# Mutating a minibinder against plant POP5

The target was POP5, a protein subunit of ribonuclease P/MRP from flowering plants (Mesangiospermae).

Target sequence: MVGFKNRYMIMEVFLDPNRDLAVDDPIIITQFNVSKAIKDSILVNFGECGLASSFGSFQVKYVNPITKLCIIRASREEYQKVWSAITMVKSIGHCPVLFNLLDLSGSIRACRNAALKCDKAKFEQYKLVVGDRLTDDINNQMQNCLERIKILEH

Starting binder, 93 residues: DEEDEEEEEELKEKIELLEEMIELMKEVMENHEENFEELIELLKENLEGIDEKFLEKLKERYEFQGKVFAQMLKKLEERKEREEEELEEEEEQ

Backbone model:
Amino acid sequence: MVGFKNRYMIMEVFLDPNRDLAVDDPIIITQFNVSKAIKDSILVNFGECGLASSFGSFQVKYVNPITKLCIIRASREEYQKVWSAITMVKSIGHCPVLFNLLDLSGSIRACRNAALKCDKAKFEQYKLVVGDRLTDDINNQMQNCLERIKILEH
Amino acid sequence: DEEDEEEEEELKEKIELLEEMIELMKEVMENHEENFEELIELLKENLEGIDEKFLEKLKERYEFQGKVFAQMLKKLEERKEREEEELEEEEEQ
Repeated sequence: MVGFKNRYMIMEVFLDPNRDLAVDDPIIITQFNVSKAIKDSILVNFGECGLASSFGSFQVKYVNPITKLCIIRASREEYQKVWSAITMVKSIGHCPVLFNLLDLSGSIRACRNAALKCDKAKFEQYKLVVGDRLTDDINNQMQNCLERIKILEH
Repeated sequence: DEEDEEEEEELKEKIELLEEMIELMKEVMENHEENFEELIELLKENLEGIDEKFLEKLKERYEFQGKVFAQMLKKLEERKEREEEELEEEEEQ
């Protein structure tokens, strides 16, 4: 990792356990909403200077609304601040959330491999929980998500 | 008989699922503790002049997250216990 310019953080999102999960609300866990929540947290915790120094390298590369897995890129120099800011996120919209780090890597290749492994495992759990209610639409959405991981670039 | 056997098998499948979810949550909790320790060391080593108030806020956030994970684990264990009691009743009938 030391020689790499970027750091890729694979994060899982947990929703409030008291929230009704009968309605999957993909609007809550989206690339735009996740990016906004993290940027707002960077601003609150590190000020405008902290946001400005992180802005060029910061990017939400991937969000899976089914598994709630996220991939966030930051620079080698700024990822500790970004990781801290992500930890400090308490909500997306009005929904209480928390982020947990699953993997930290310096290369997009290592990140893609780890993310594929994580998302496949999470989807197997999702399928067991949902059972007969699993639709072809959800299966197709999941396959599209996995293909998006495979083509991720730095 | 077939209905009883099918219902019993569904309970066993639920219990296996709950057991897998419990083990995953335990891994989440272990990784969460390790992540906190690593992040704190990285901040102290790489960010000179780090604000002690921020480190306290970060610690409080991690402690809150740990409590949420513990609550989730407890709920899973309680659900598994209920399913195990239901299975035991089915086997005794």

The site on the target combined a helical face, including Q80, W83, S84, T87 and M88, with strands carrying F14 and L98 to L101. The binder lay across it with two helices joined by a loop. All structures and binding outcomes here came from a predictive model, and none was measured in an experiment. Each step mutated the binder and compared it with the baseline, the best design up to that point.

Step 1. L24→I + V28→A + L43→F left the binder less likely to bind, by the model. In helix 1, I24 sat more firmly against target Q125, A28 only grazed the target strands, and F43 moved from target Q80 to S84. Binder L47 and L58 lost their contacts with target K81 and M88. The bulky ring may have disturbed that area, but the three effects could not be separated.

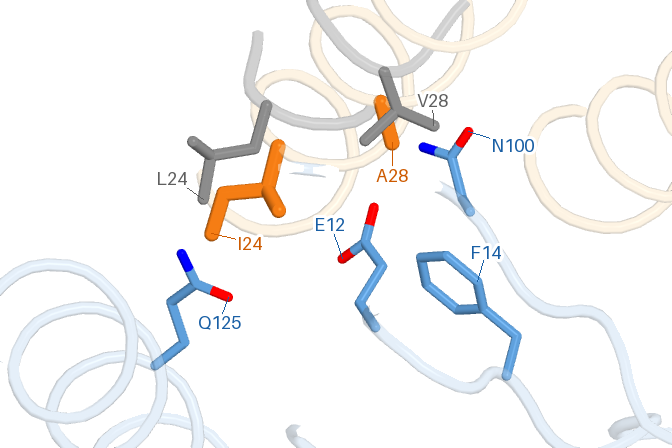
V28→A and L24→I with target E12, F14, N100 and Q125; old side chains are gray, new ones orange and target residues blue. Only one of the repeated predictions is pictured each time, with dashes for its possible hydrogen bonds; only those that persist from model to model count as bonds in the text.

Step 2. With L17→F, the model judged binding more likely. The helix 1 leucine had touched target L128, and the larger ring also reached V129, a plausible match for two nonpolar side chains. Further along, binder N31 and N35 gained hydrogen bonds to the target's L101 backbone and N100, so the benefit need not have come from the ring's own contacts. This design became the baseline.

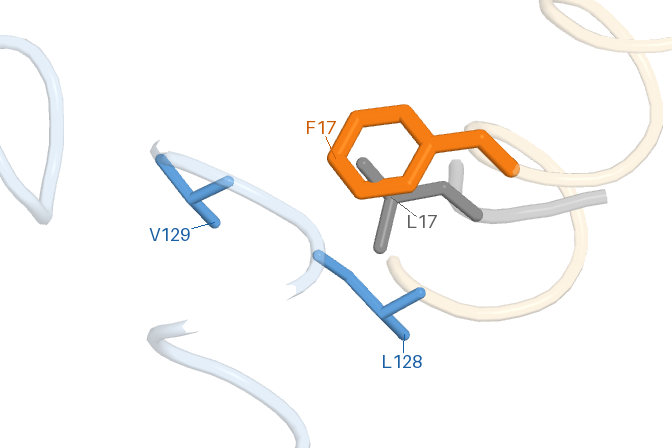
L17→F with target L128 and V129.

Step 3. N35→L + L47→E + F54→M made predicted binding far less likely. In helix 1, L35 still rested on target W83 and L101, but a leucine side chain cannot form the hydrogen bonds that asparagine had made. In the loop, E47 had no lasting contact. In helix 2, M54 kept target N45 but lost F46 and S84. Both the polar and the aromatic losses may have mattered.

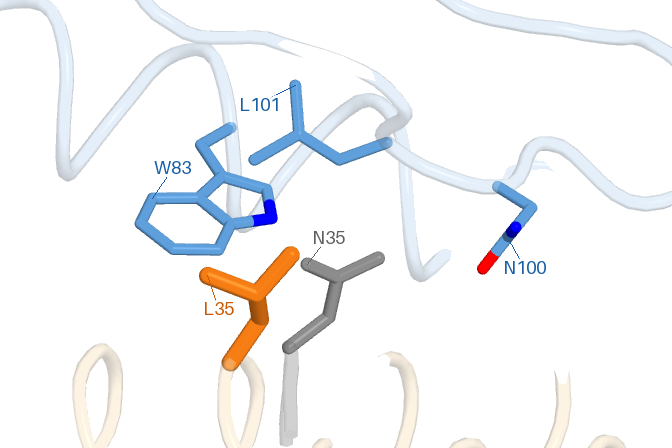
N35→L with target W83, N100 and L101.

Step 4. After K53→G, the predicted chance of binding was about the same. Neither side chain at this helix 2 position held a contact with the target. Binder K75 lost a hydrogen bond to target N18 at no evident cost, and the baseline stayed.

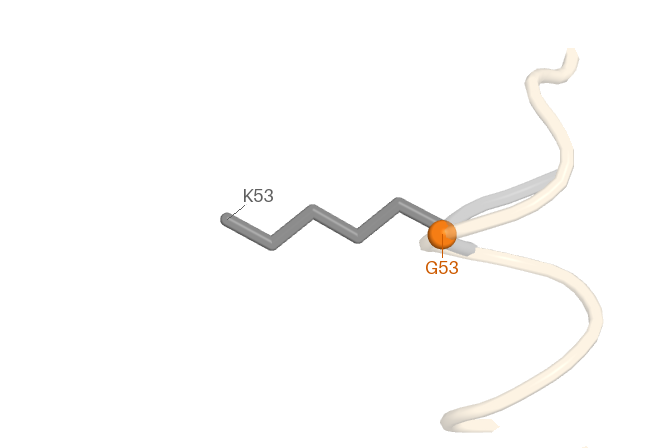
K53→G, with no target residue near enough to draw.

Step 5. L47→H + Y62→F + V68→R produced a design more likely to bind, by the model. In the loop, leucine had only brushed target Q80, whereas H47 hydrogen-bonded to it and lay against both Q80 and K81. In helix 2, F62 kept the contact with target T87, and R68 kept those with P17 and L98. Histidine's polar ring seemed well suited to its polar neighbors, though no mutation was tested alone. All three were carried forward in the new baseline.

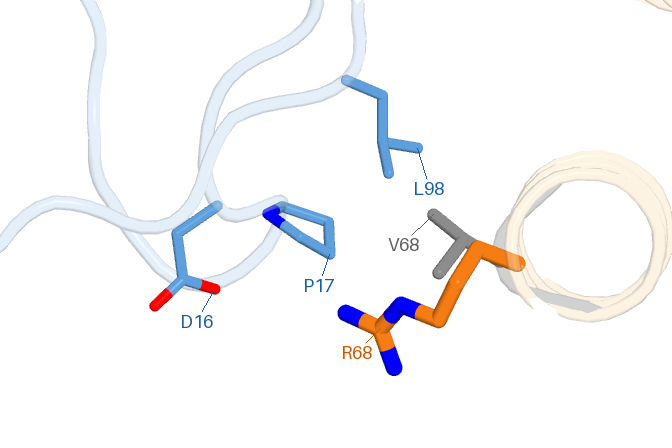
V68→R with target D16, P17 and L98.

Step 6. The model rated E9→L + N35→Q + M72→I less likely to bind. Position 9 stayed clear of the target, and I72 touched target F14 as methionine had. Q35 kept the hydrogen bond to the target's L101 backbone but lost the one to N100, and binder N31 lost its own bond to L101. Glutamine's extra carbon may have fitted this polar cluster poorly.

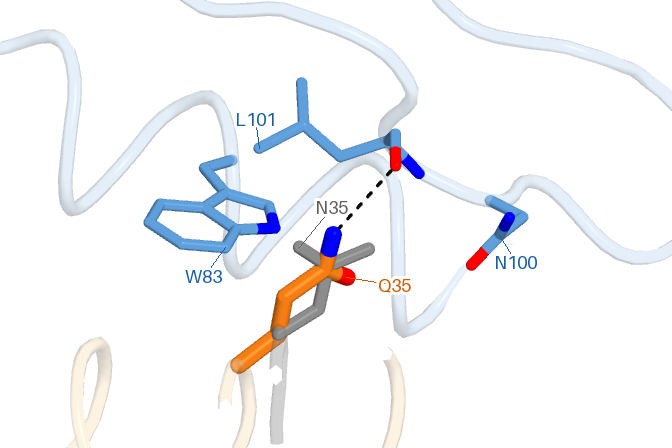
N35→Q with target W83, N100 and L101.

Step 7. E20→Q + M29→I + N35→Q, all in helix 1, lowered the predicted likelihood of binding. Position 20 gave up a faint touch on target L128, and position 29 had no contact before or after. Q35 again lacked the bond to target N100, and binder N31 again let go of L101. The repetition pointed to the glutamine without proving it responsible.

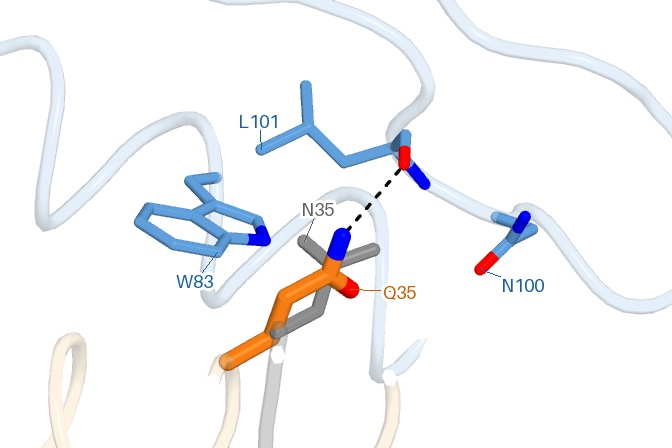
N35→Q beside target W83, N100 and L101.

Step 8. L39→V left the design far less likely to bind, by the model. This helix 1 leucine had spanned target Q80, W83 and S84, while the shorter valine reached only W83. Contacts also dropped away at binder H32, Q65 and R68. Because the mutation came alone, it was good evidence that leucine's reach and shape helped seat the binder.

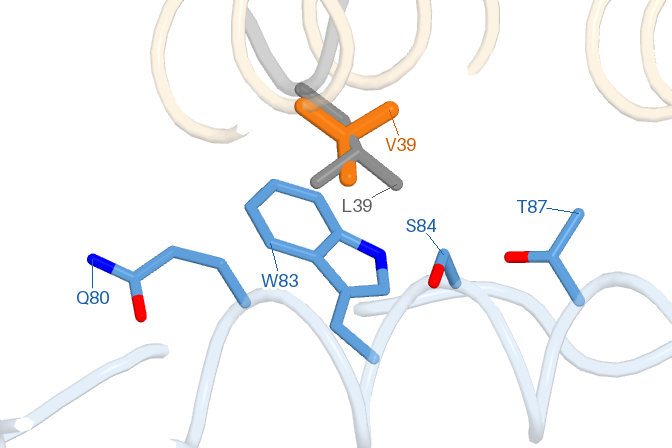
L39→V with target Q80, W83, S84 and T87.

Step 9. K14→L made no real difference to predicted binding. This helix 1 position had no steady contact with the target, so the added nonpolar surface presumably had nothing to cover. The mutation was not kept.

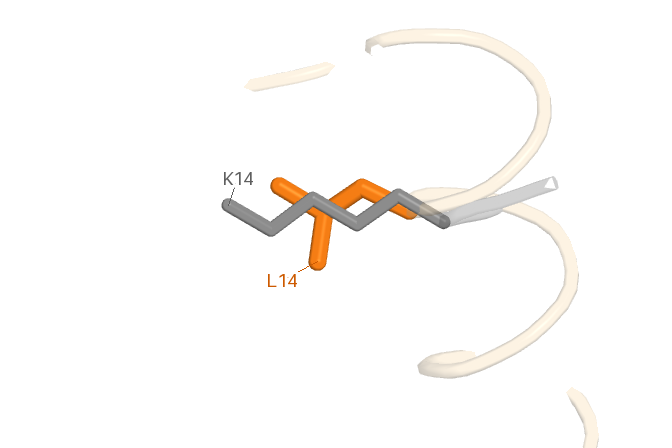
K14→L, with no target residue within drawing range.

Step 10. With E16→G, the model found binding about as likely as before. Neither residue at this helix 1 position engaged the target. Glycine tends to destabilize helices, and binder R68 slipped off target P17, yet no penalty appeared. The baseline was retained.

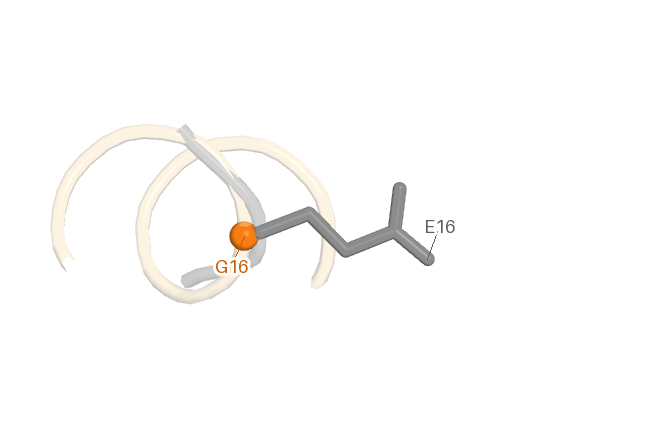
E16→G, with no target residue close enough to show.

Step 11. Binding became far less likely, by the model, with M25→I + L39→Q + Q65→R. In helix 1, I25 settled against target F14. Q39 kept target W83 and gained a hydrogen bond to T87, but lost Q80 and S84, just as valine had. In helix 2, R65 kept the bond to the target's F99 backbone but left L98. Given step 8, the missing leucine was the likeliest cause.

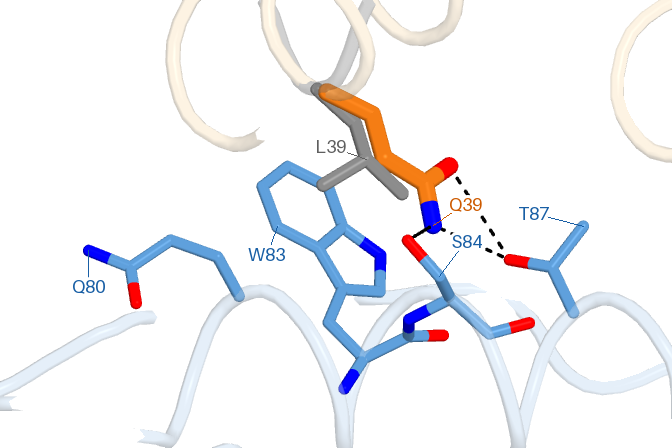
L39→Q with target Q80, W83, S84 and T87.

Step 12. E10→K + E38→L + K57→A left the modelled likelihood of binding essentially unchanged. Position 10 remained out of contact, and A57 in helix 2 skimmed target M88 as lysine had. L38 in helix 1 made fuller contact with target W83, while binder H32 lost N100. The extra nonpolar contact brought no net gain, and none of these mutations was kept.

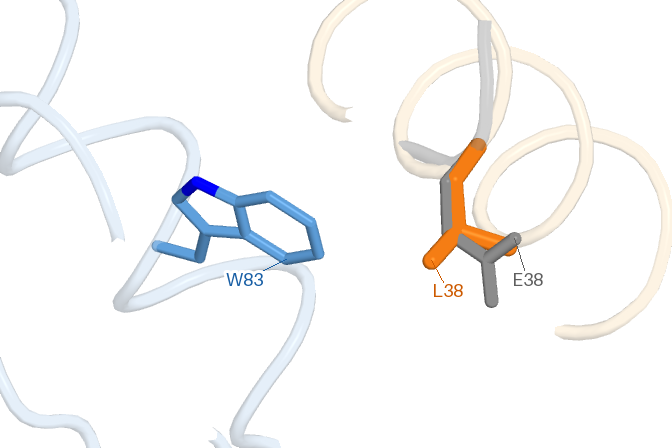
E38→L with target W83.

Step 13. For N31→R + N35→Q + K57→A, the model found binding less likely. In helix 1, R31 traded a hydrogen bond to the target's L101 backbone for glancing contacts with L101 and L102, and Q35 once more missed N100. A57 had been part of a neutral set in step 12, which suggested that the two longer side chains were at fault.

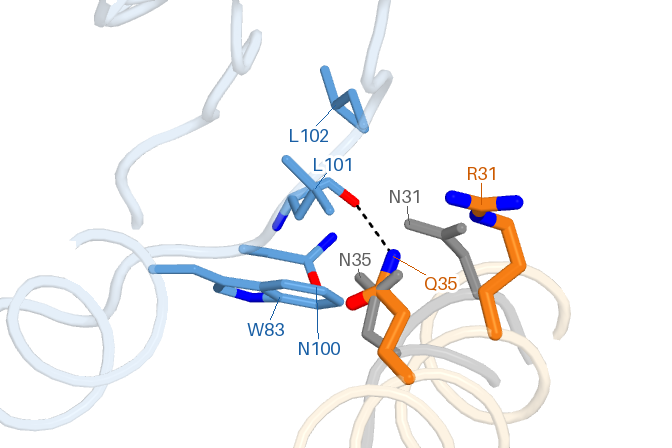
N35→Q and N31→R with target W83, N100, L101 and L102.

Step 14. F17→A was about as likely to bind as the baseline, by the model. Alanine still touched target L128 but lost V129. The ring therefore appeared dispensable in this design, and its contact with V129 did not by itself explain step 2. With no gain from the swap, F17 stayed.

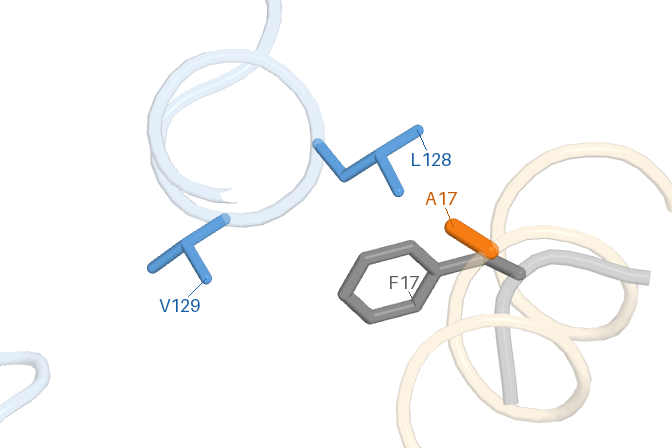
F17→A with target L128 and V129.

Step 15. E20→Q + N31→V + Q65→R reduced the computed likelihood of binding. Q20 drifted clear of target L128, and V31 could not make asparagine's hydrogen bond to the L101 backbone. R65 held its bond to target F99 but shifted from L98 to T87. Binder N35 and R61 also lost bonds to target N100 and V97. A weaker grip on the strands was a plausible cause, though no single mutation could be blamed.

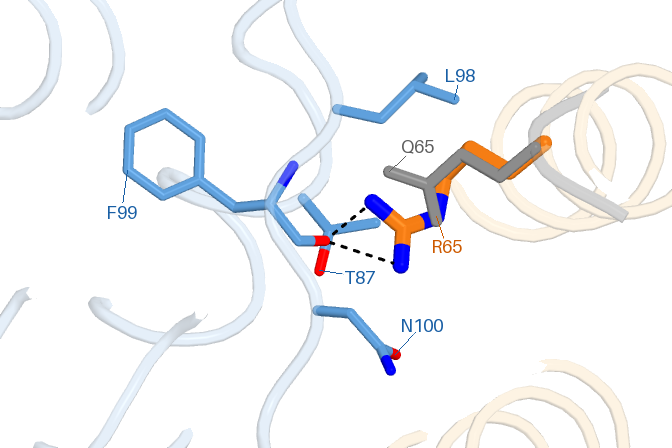
Q65→R with target T87, L98, F99 and N100.

Step 16. N35→S + L42→H + F54→P made the binder far less likely to bind, by the model. No reliable placement on the target emerged, so new contacts could not be read. The mutations removed the hydrogen-bonding N35, the leucine against target Q80, and the ring covering target N45, F46, S84 and M88. Proline may also have distorted helix 2.

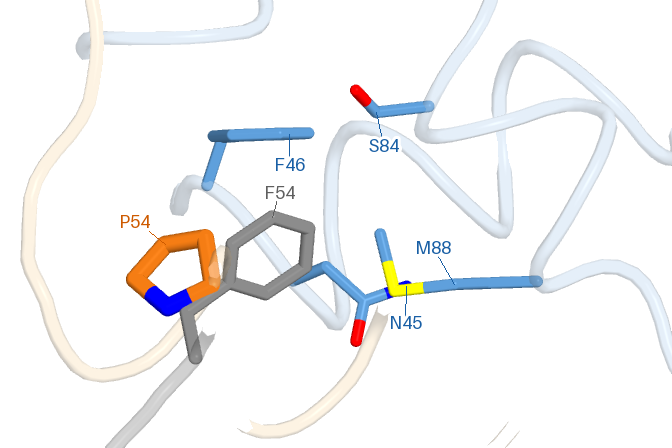
F54→P with target N45, F46, S84 and M88.

The best design overall came from step 5 and carried L17→F + L47→H + Y62→F + V68→R. The model placed it confidently and rated it more likely to bind than the starting binder.

Final sequence: DEEDEEEEEELKEKIEFLEEMIELMKEVMENHEENFEELIELLKENHEGIDEKFLEKLKERFEFQGKRFAQMLKKLEERKEREEEELEEEEEQ

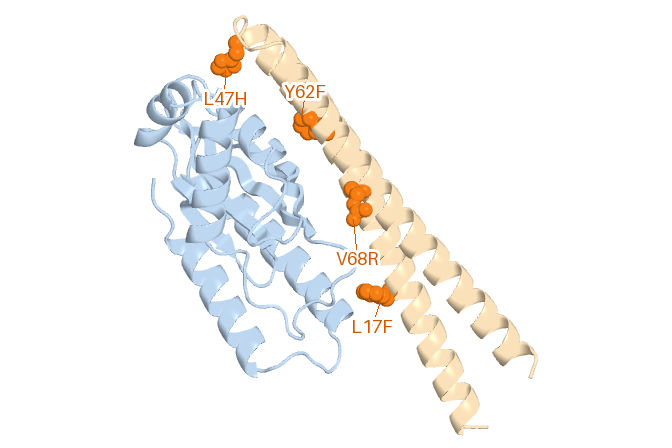
The final complex, with the target in pale blue, the binder in pale orange and the side chains that differ from the start as orange spheres.

On the target's helical face, the predictions favored leucine at binder position 39, spanning target Q80, W83 and S84. Both the shorter valine and the polar glutamine came with large predicted losses. Binder F54 covered the patch around target F46 and M88, and both designs that replaced it fared far worse, although each had other mutations. Binder H47 offered a polar ring to target Q80 and K81, as part of a favorable trio.

Along the target strands, the predictions favored short hydrogen-bonding side chains: binder N31 for the L101 backbone, and N35 for that backbone and N100. Every design that replaced either one did worse, always with accompanying mutations. Binder Q65 bonded to the target's F99 backbone while covering L98, and arginine there appeared only in poorer designs. Binder R61 bonded to the backbone of target T87, V89 and V97, and F69 lay on target F14 and L98, but neither was mutated.

Binder positions 14, 16 and 53 tolerated the changes tried, and position 17 accepted alanine. The predictions favored preserving the close fit at position 39 and the hydrogen bonds near target L101, and gave no net reward for simply adding nonpolar surface at positions 14 or 38.